# A nanobody against the Lj965 prophage protein

The target, Lj965 prophage protein from the Terrabacteria group: MLTQTEADALIAMRKHFRSSHNISLLPGVDETYELIGTDHREGFFLDLWRGTIRLSKYKLQTRGRMIIVLVRLDINGAPHTNPDGQKLDGTHIHIYREGFEDKWAFPVDPAVFRNIDNVGTTFEDFCLFCHIEEIPPYQEVLL

The starting nanobody, numbered sequentially along its chain: QVQLVESGGGLVQPGRSLRLSCAASGYNISGVLMAWYRQAPGKQRELVASILNPDRIYYADSVKGRFTISRDNGKNTVYLQMNSLKPEDTAVYYCNVKNGLYWGQGTQVTVSS

Co-folded model of the target and the binder:
Amino acid sequence: MLTQTEADALIAMRKHFRSSHNISLLPGVDETYELIGTDHREGFFLDLWRGTIRLSKYKLQTRGRMIIVLVRLDINGAPHTNPDGQKLDGTHIHIYREGFEDKWAFPVDPAVFRNIDNVGTTFEDFCLFCHIEEIPPYQEVLL
Amino acid sequence: QVQLVESGGGLVQPGRSLRLSCAASGYNISGVLMAWYRQAPGKQRELVASILNPDRIYYADSVKGRFTISRDNGKNTVYLQMNSLKPEDTAVYYCNVKNGLYWGQGTQVTVSS
């Protein structure tokens, strides 16, 4: 469990991929990539999931401290109800809140996410939001 | 402790201008997504404008061309310049940090003849 100050620091920390392997954003991806914080002490994970039938349905997620979801972007997923009863559609972003884990979600902000219909653009924007730098090449279509 | 304090609201006639300010304390807004939301009575809170950096600014269609969001990182403050105000802009305006992480208490804007 994190204090909000700790969570904020982990979200803001600059992160790099531990390896330079190509990133898959292909339909059906369910992959986890290891990240390292620039302090060389904090480890992070980047989780990528994409539907096979609905190709516009995908999830991008950053975890810290092994298991703690810091940020999760859901695109065309299930609707969400916040702890205060506010309802959001299937496109929303979860951000860690002390005492609530990843249960708080917010509308996707177009200043951050330029084109959620394009998984590649959204992946780049998500990395920018989470301070993930030096993105390896990625593939979003077969061939 | 993080505080966001909005100011600059008021009662104005249609066609006039207001400038809202949101001063942050206890939190450094440099490089952070900042936004203005508004909520009219009986309506849901809606995003008005947001700024991540000078190349990444969003405006709702209803305010595009009339409102300008900006920030002064040296003063740790975000602004909303509201020109050509209309009665439908009447709402409580809320400053917001990083997709709802912190909210201000709001400032009332009323546009009425």
């Amino acid at each position: 469990m994190l204090t909000q100050t700790e969570a904020d620091a982990l979200i803001a920390m600059r992160k790099h991929f531990r390896s330079s392997h190509n990133i898959s954003l292909l339909p059906g991806v369910d992959e986890t990539y290891e990240l390292i914080g620039t302090d060389h002490r904090e480890g992070f994970f980047l989780d990528l999931w994409r539907g096979t039938i609905r190709l516009s349905k995908y999830k991008l997620q950053t975890r810290g401290r092994m298991i703690i979801v810091l940020v999760r972007l859901d695109i065309n997923g299930a609707p969400h109800t916040n702890p205060d009863g506010q309802k959001l559609d299937g496109t929303h972003i979860h951000i860690y809140r002390e005492g609530f884990e990843d249960k708080w979600a917010f509308p996707v902000d177009p200043a951050v996410f330029r084109n959620i219909d394009n998984v590649g653009t959204t992946f780049e924007d998500f990395c920018l939001f989470c301070h993930i730098e030096e993105i390896p090449p990625y593939q979003e279509v077969l061939l | 402790q993080v505080q966001l304090v909005e100011s600059g609201g008021g009662l104005v006639q249609p066609g006039r201008s207001l400038r809202l300010s949101c001063a942050a304390s206890g939190y450094n807004i440099s490089g952070v997504l900042m936004a203005w939301y508004r909520q009219a009575p009986g309506k849901q809170r809606e995003l008005v404008a947001s700024i991540l950096n000078p190349d990444r600014i969003y405006y709702a269609d209803s305010v595009k061309g009339r409102f300008t969001i900006s920030r002064d990182n040296g003063k740790n403050t975000v602004y909303l310049q509201m020109n050509s105000l209309k009665p439908e802009d009447t709402a409580v305006y809320y400053c917001n940090v990083k997709n709802g992480l912190y909210w201000g208490q709001g400032t009332q804007v009323t546009v009425s003849s």

All structures were computed rather than measured, and the effect of each edit was inferred from how favorable the predicted interface appeared.

## CDR3 beside the target's R97

The first step, G100F in the nanobody's CDR3, was predicted to be strongly deleterious. The backbone of G100 had formed a hydrogen bond with R97, in a target loop, but with phenylalanine there the nanobody could not be placed reliably on the target. Glycine fits tight spaces and allows backbone shapes that other residues resist, so either the ring's bulk or the lost flexibility may have been responsible. The starting design remained the incumbent, the best design so far and the basis for the next edit.

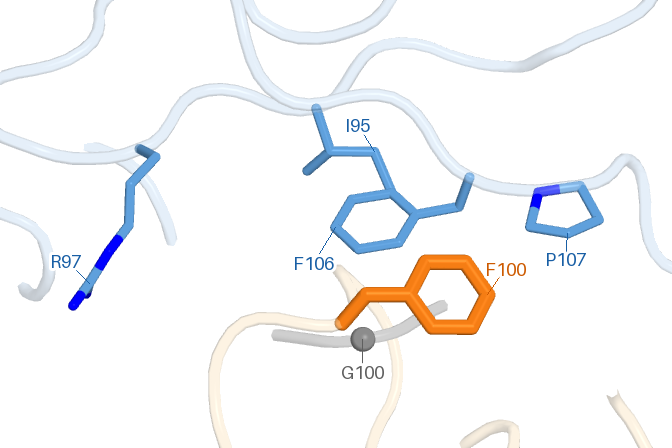
G100F near target residues I95, R97, F106 and P107, with the old residue in gray, the new side chain in orange and the target's residues in blue. Each close-up shows one of several predicted models, with close polar atoms joined by dashes; a bond that most other predictions lack is treated as absent in the text.

## The CDR2 face

With S50P, in CDR2, computed binding fell sharply. The binder's S50 had been hydrogen bonded to D109, an acidic residue in a target loop, and the variant gave no trustworthy model of the complex. Proline has no hydroxyl to offer a carboxylate, and it also constrains the backbone, so this edit alone could not distinguish a lost bond from a distorted chain. Serine was kept.

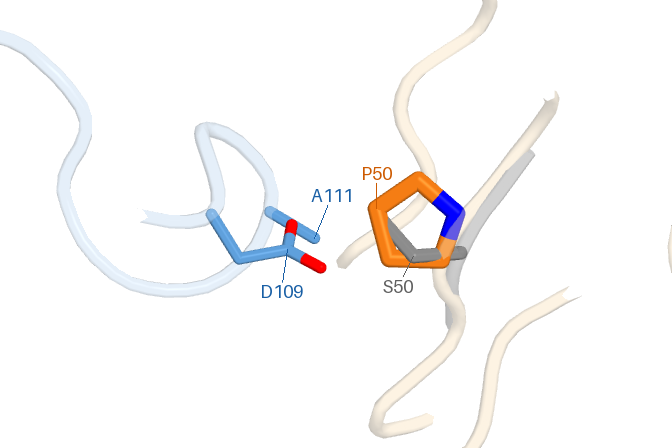
S50P beside the target's D109 and A111, with the variant laid onto the earlier design's pose.

Next came S50K, which ranked far worse than the incumbent. A positive charge might seem a good replacement for serine's hydrogen bond to the target's D109, but no dependable binding arrangement emerged. Lysine carries its charge at the end of a long chain, and it may have been unable to use a partner close enough for serine to reach. The edit was dropped.

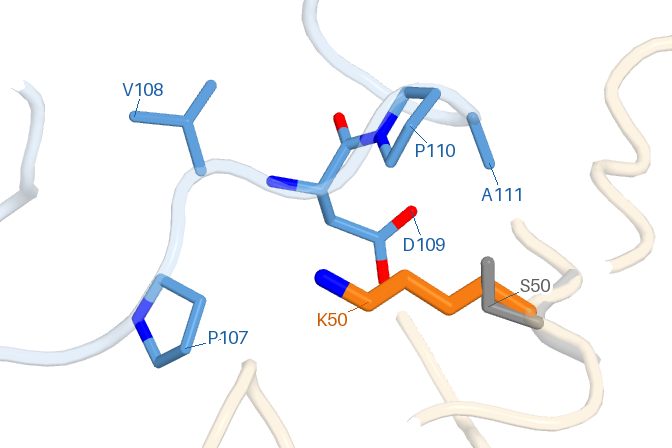
S50K superimposed on the earlier design's pose, with target residues P107, V108, D109, P110 and A111.

The S50L variant was predicted to bind much more weakly. Its position on the target was uncertain, so no new contacts could be assigned. In the incumbent's geometry, leucine would have put a bulky nonpolar group against the target's D109 without replacing the hydrogen bond, a plausible reason for the loss. S50 again stayed.

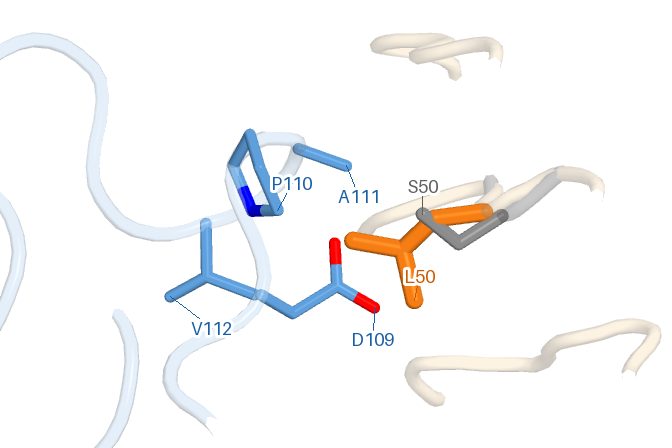
S50L overlaid on the earlier design's pose, among the target's D109, P110, A111 and V112.

Farther along CDR2, L52F made the modelled interaction stronger. Leucine had rested against the target's V112 and L128. Phenylalanine kept those contacts and also reached the target's F129, the helical neighbor of L128. These residues form a nonpolar patch, and the broader aromatic side chain probably covered it more completely. The L52F design became the incumbent.

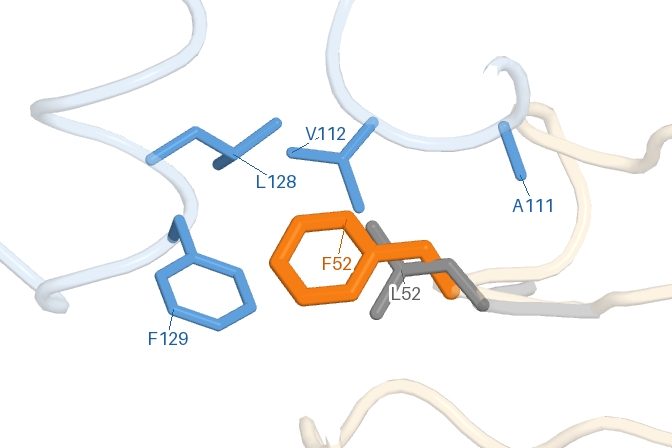
L52F with target residues A111, V112, L128 and F129.

R56N, also in CDR2, sent computed binding down steeply. The binder's arginine had formed a salt bridge with the target's D125, donated hydrogen bonds to the target backbone at A111 and V112, and lain against the target's R114 despite their like charges. With asparagine, the complex could no longer be modelled with confidence. A short, neutral side chain presumably lacked both the reach and the charge for these roles, and the edit was discarded.

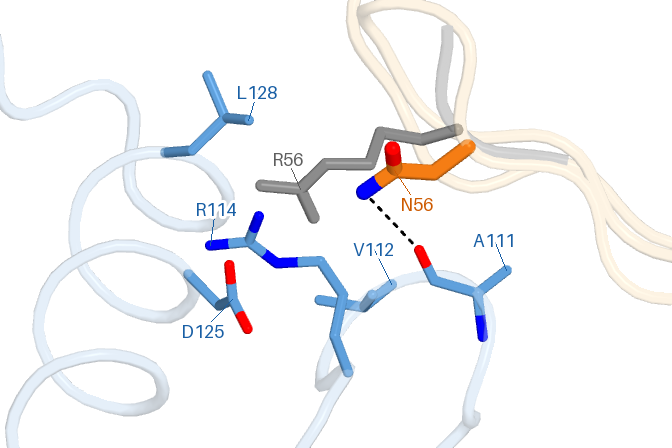
R56N and the target's A111, V112, R114, D125 and L128.

The paired edit F52L + R56Q was predicted to be highly deleterious. It removed both the ring that had reached the target's F129 and the charge that had paired with the target's D125, and it left no reliable pose to inspect. Leucine had already ranked below phenylalanine at binder position 52, and glutamine, like asparagine, cannot form a salt bridge. Both edits may therefore have contributed, but R56Q was not tried alone and its share was unknown. The incumbent kept F52 and R56.

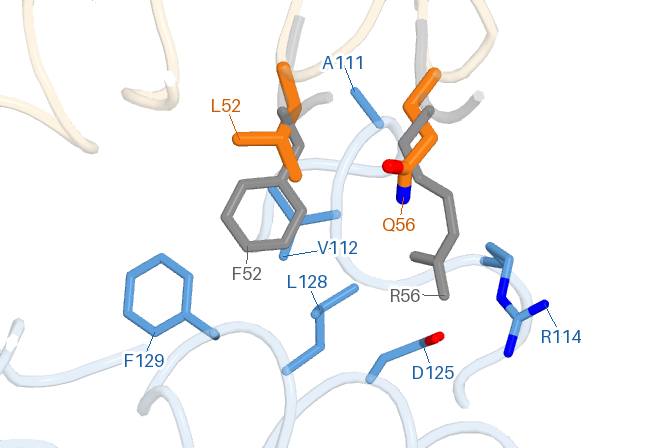
F52L + R56Q with target residues A111, V112, R114, D125, L128 and F129.

## CDR3 at the target's I95

In CDR3, K98I was predicted to bind more tightly. The incumbent's lysine had packed against I95, on a target strand, and isoleucine touched the same residue, so the contacts alone did not explain the gain. One reading is that a branched hydrocarbon suited this nonpolar neighbor better than a flexible, charged side chain, which is costly to shield from water. K98I was carried forward alongside L52F.

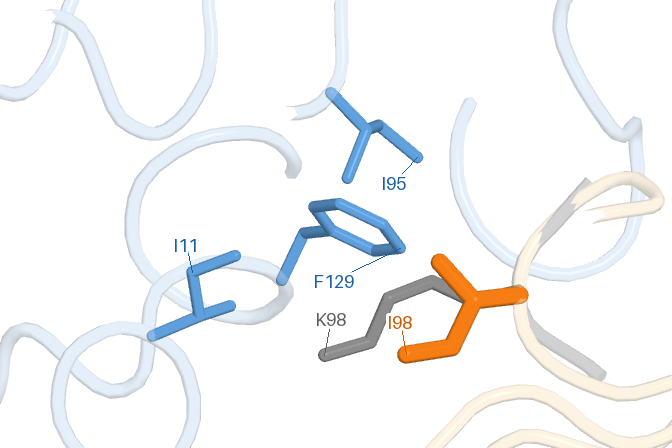
K98I near the target's I11, I95 and F129.

## CDR1 and CDR2 around the target's D109

The modelled interaction got weaker with L33Q, in CDR1. Leucine had lain against the target's D109, V112 and F129. Glutamine still touched D109 and V112 and added a hydrogen bond to D109, but it no longer reached F129. Elsewhere, the binder's F52 gained contact with target A111, its L101 moved from target R97 to I95, and its N99 lost target F106.

The new hydrogen bond apparently did not make up for the lost packing. A polar group gives up bonds to water on entering an interface, so a new bond there need not be a net gain. L33 was retained.

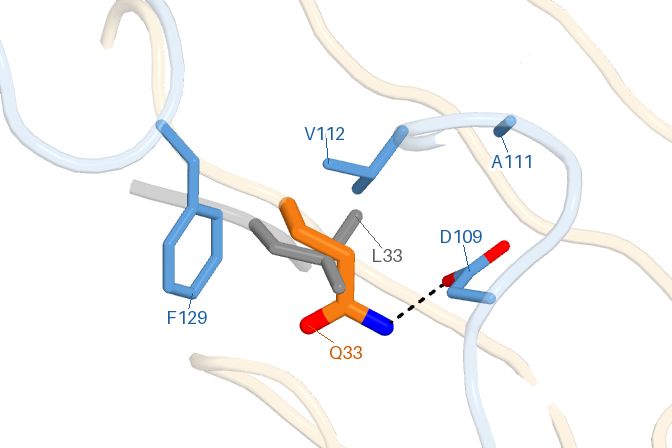
L33Q with target residues D109, A111, V112 and F129.

Back in CDR2, S50G ranked far below the incumbent. It removed the hydroxyl that had bonded to the target's D109, and the nanobody found no convincing placement. Glycine cannot crowd its neighbors, so excess bulk could not account for every loss at this position. Proline, lysine, leucine and glycine all lack serine's short hydroxyl side chain, which suggested that a precisely placed hydrogen bond mattered. The incumbent was unchanged.

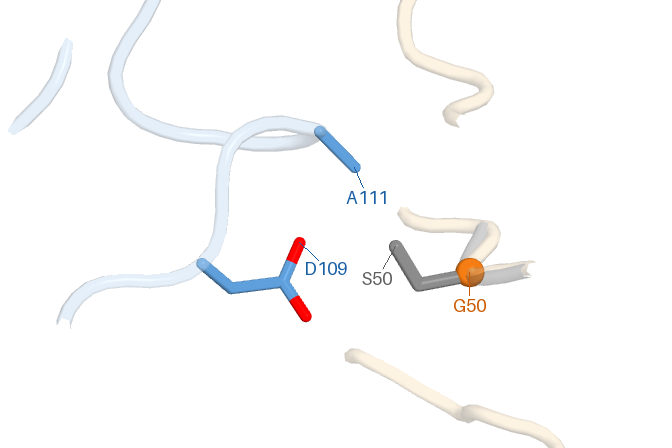
S50G laid onto the earlier design's pose, next to the target's D109 and A111.

## CDR3 and CDR1 across the target's helices and loops

N99V, in CDR3, was predicted to be beneficial. Asparagine had touched the target's F106 and formed a hydrogen bond with the target backbone at P107. Valine instead settled against I11 in a target helix, while the binder's I98 and L101 both gained contact with the target's F106. Giving up a hydrogen bond thus seemed worthwhile when CDR3 could fit more closely against nonpolar surface, the reverse of the trade made by L33Q. The N99V design became the incumbent.

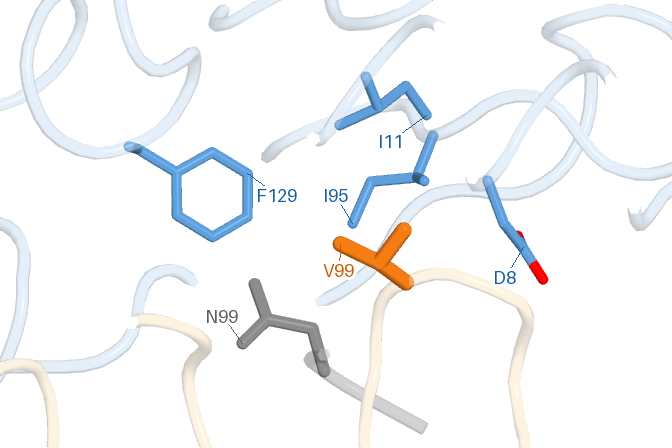
N99V with the target's D8, I11, I95 and F129, the old binder laid onto the new pose.

The following step combined V32T + L101T, and computed binding went up. In CDR1, neither valine nor threonine at position 32 made steady contact with the target. In CDR3, L101 had touched the target's R97 and F106, whereas the smaller, more polar threonine kept only R97.

New contacts appeared next to both edits. The backbone of the binder's G31 formed a hydrogen bond with the target's H131, and the binder's Y102 packed against the target's D8. Small adjustments of the loops may have produced the gain, but neither edit was tried alone, so neither could take the credit. Both entered the incumbent.

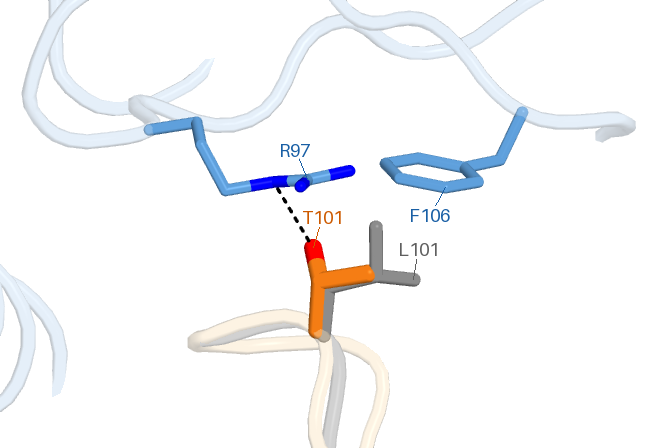
L101T beside target residues R97 and F106.

With Y102W, in CDR3, the nanobody was predicted to bind far more weakly. Tyrosine had both packed against and hydrogen bonded to D8, in a target helix. Tryptophan touched the target's Q4 instead. The binder's I98 and V99 both lost contact with target F129, and V99 also lost target I11, although the binder's R56 gained target L128. The larger ring system, lacking tyrosine's hydroxyl, probably displaced CDR3 from its nonpolar partners. Y102 stayed.

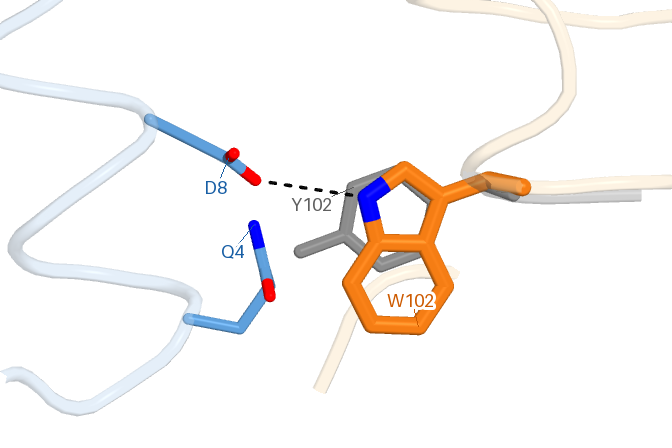
Y102W with the target's Q4 and D8.

I98F ranked worse than the incumbent. The binder's isoleucine by then contacted the target's I95, F106 and F129. Phenylalanine kept I95 and reached the target's I11 but lost F106 and F129, while the binder's R56 picked up target L128. An aromatic replacement had helped at binder position 52, yet here a flat ring seemed to fit less well than a compact, branched side chain. Isoleucine, which had ranked above both lysine and phenylalanine, was kept.

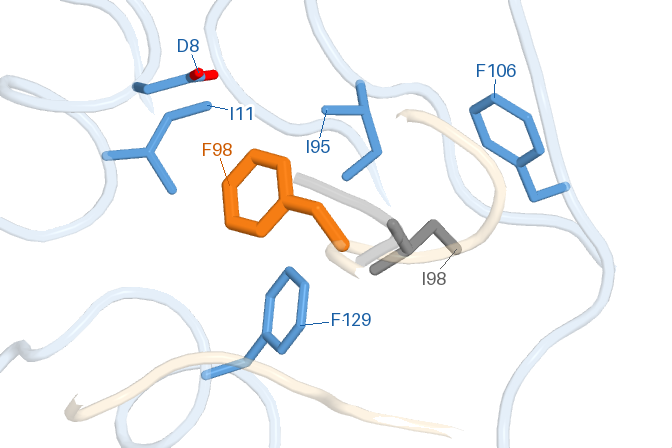
I98F among target residues D8, I11, I95, F106 and F129.

Y102P made the modelled interaction much weaker. Tyrosine's hydrogen bond and packing with the target's D8 disappeared, and proline made no lasting contact in their place. The binder's I98 also lost the target's I95 and F106, and its V99 lost target F129. Both a larger and a smaller replacement had now disturbed the neighboring residues, suggesting that tyrosine's hold on D8 helped position the rest of CDR3. The edit was not adopted.

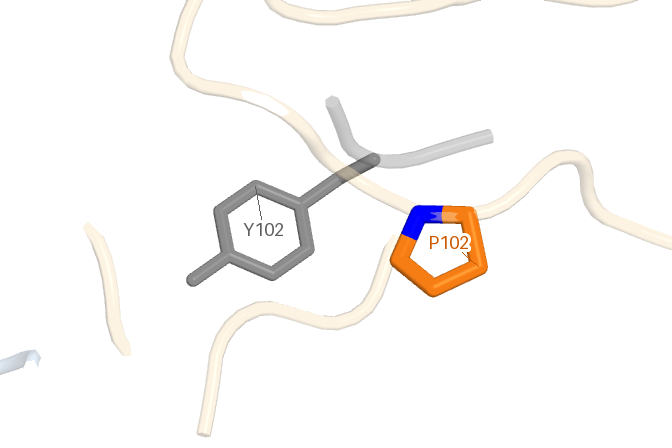
Y102P with the old binder laid onto the new pose and no target residue near enough to be drawn.

## The whole interface

The best design carried V32T + L52F + K98I + N99V + L101T. It was predicted to bind far more tightly than the starting nanobody, and its interface was modelled with confidence.

Its sequence: QVQLVESGGGLVQPGRSLRLSCAASGYNISGTLMAWYRQAPGKQRELVASIFNPDRIYYADSVKGRFTISRDNGKNTVYLQMNSLKPEDTAVYYCNVIVGTYWGQGTQVTVSS

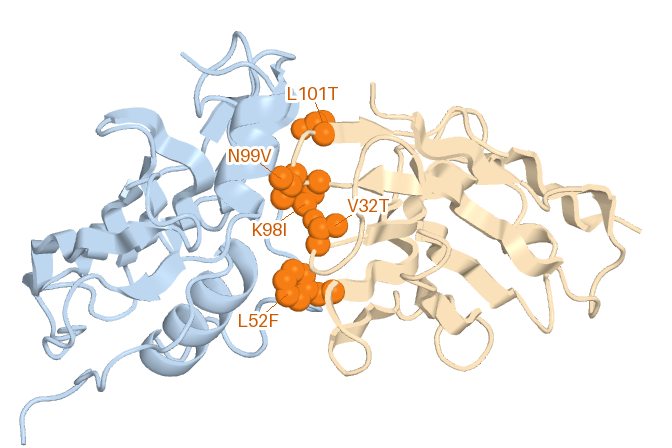
The final complex, with the target in pale blue, the binder in pale orange and the side chains that differ from the start as orange spheres.

The predictions favored a binder that covered the target's nonpolar surface with side chains of suitable shape. This meant an aromatic F52 against target V112, L128 and F129, a branched I98 against target I95, F106 and F129, and a small nonpolar V99 against target I11 and F129. At binder position 33, beside target D109 and V112, leucine was preferred to glutamine.

Around this packing, they favored specific polar partners: the binder's small S50 hydroxyl for target D109, its long, positive R56 for target D125 and the V112 backbone, and its Y102 ring and hydroxyl for target D8. Threonines at binder positions 32 and 101 were supported only as a pair. In the final model, the binder's Y27 also met target D8, its G31 backbone met target H131, and its Y58 met target P110 and A111, but these positions were never varied.

In the binder, the predictions argued against replacing S50 or Y102, shortening and neutralizing R56, putting a polar amide at position 33, and placing phenylalanine at 98 or 100. Overall, they favored keeping those particular polar contacts and adding nonpolar surface only where its shape matched the target.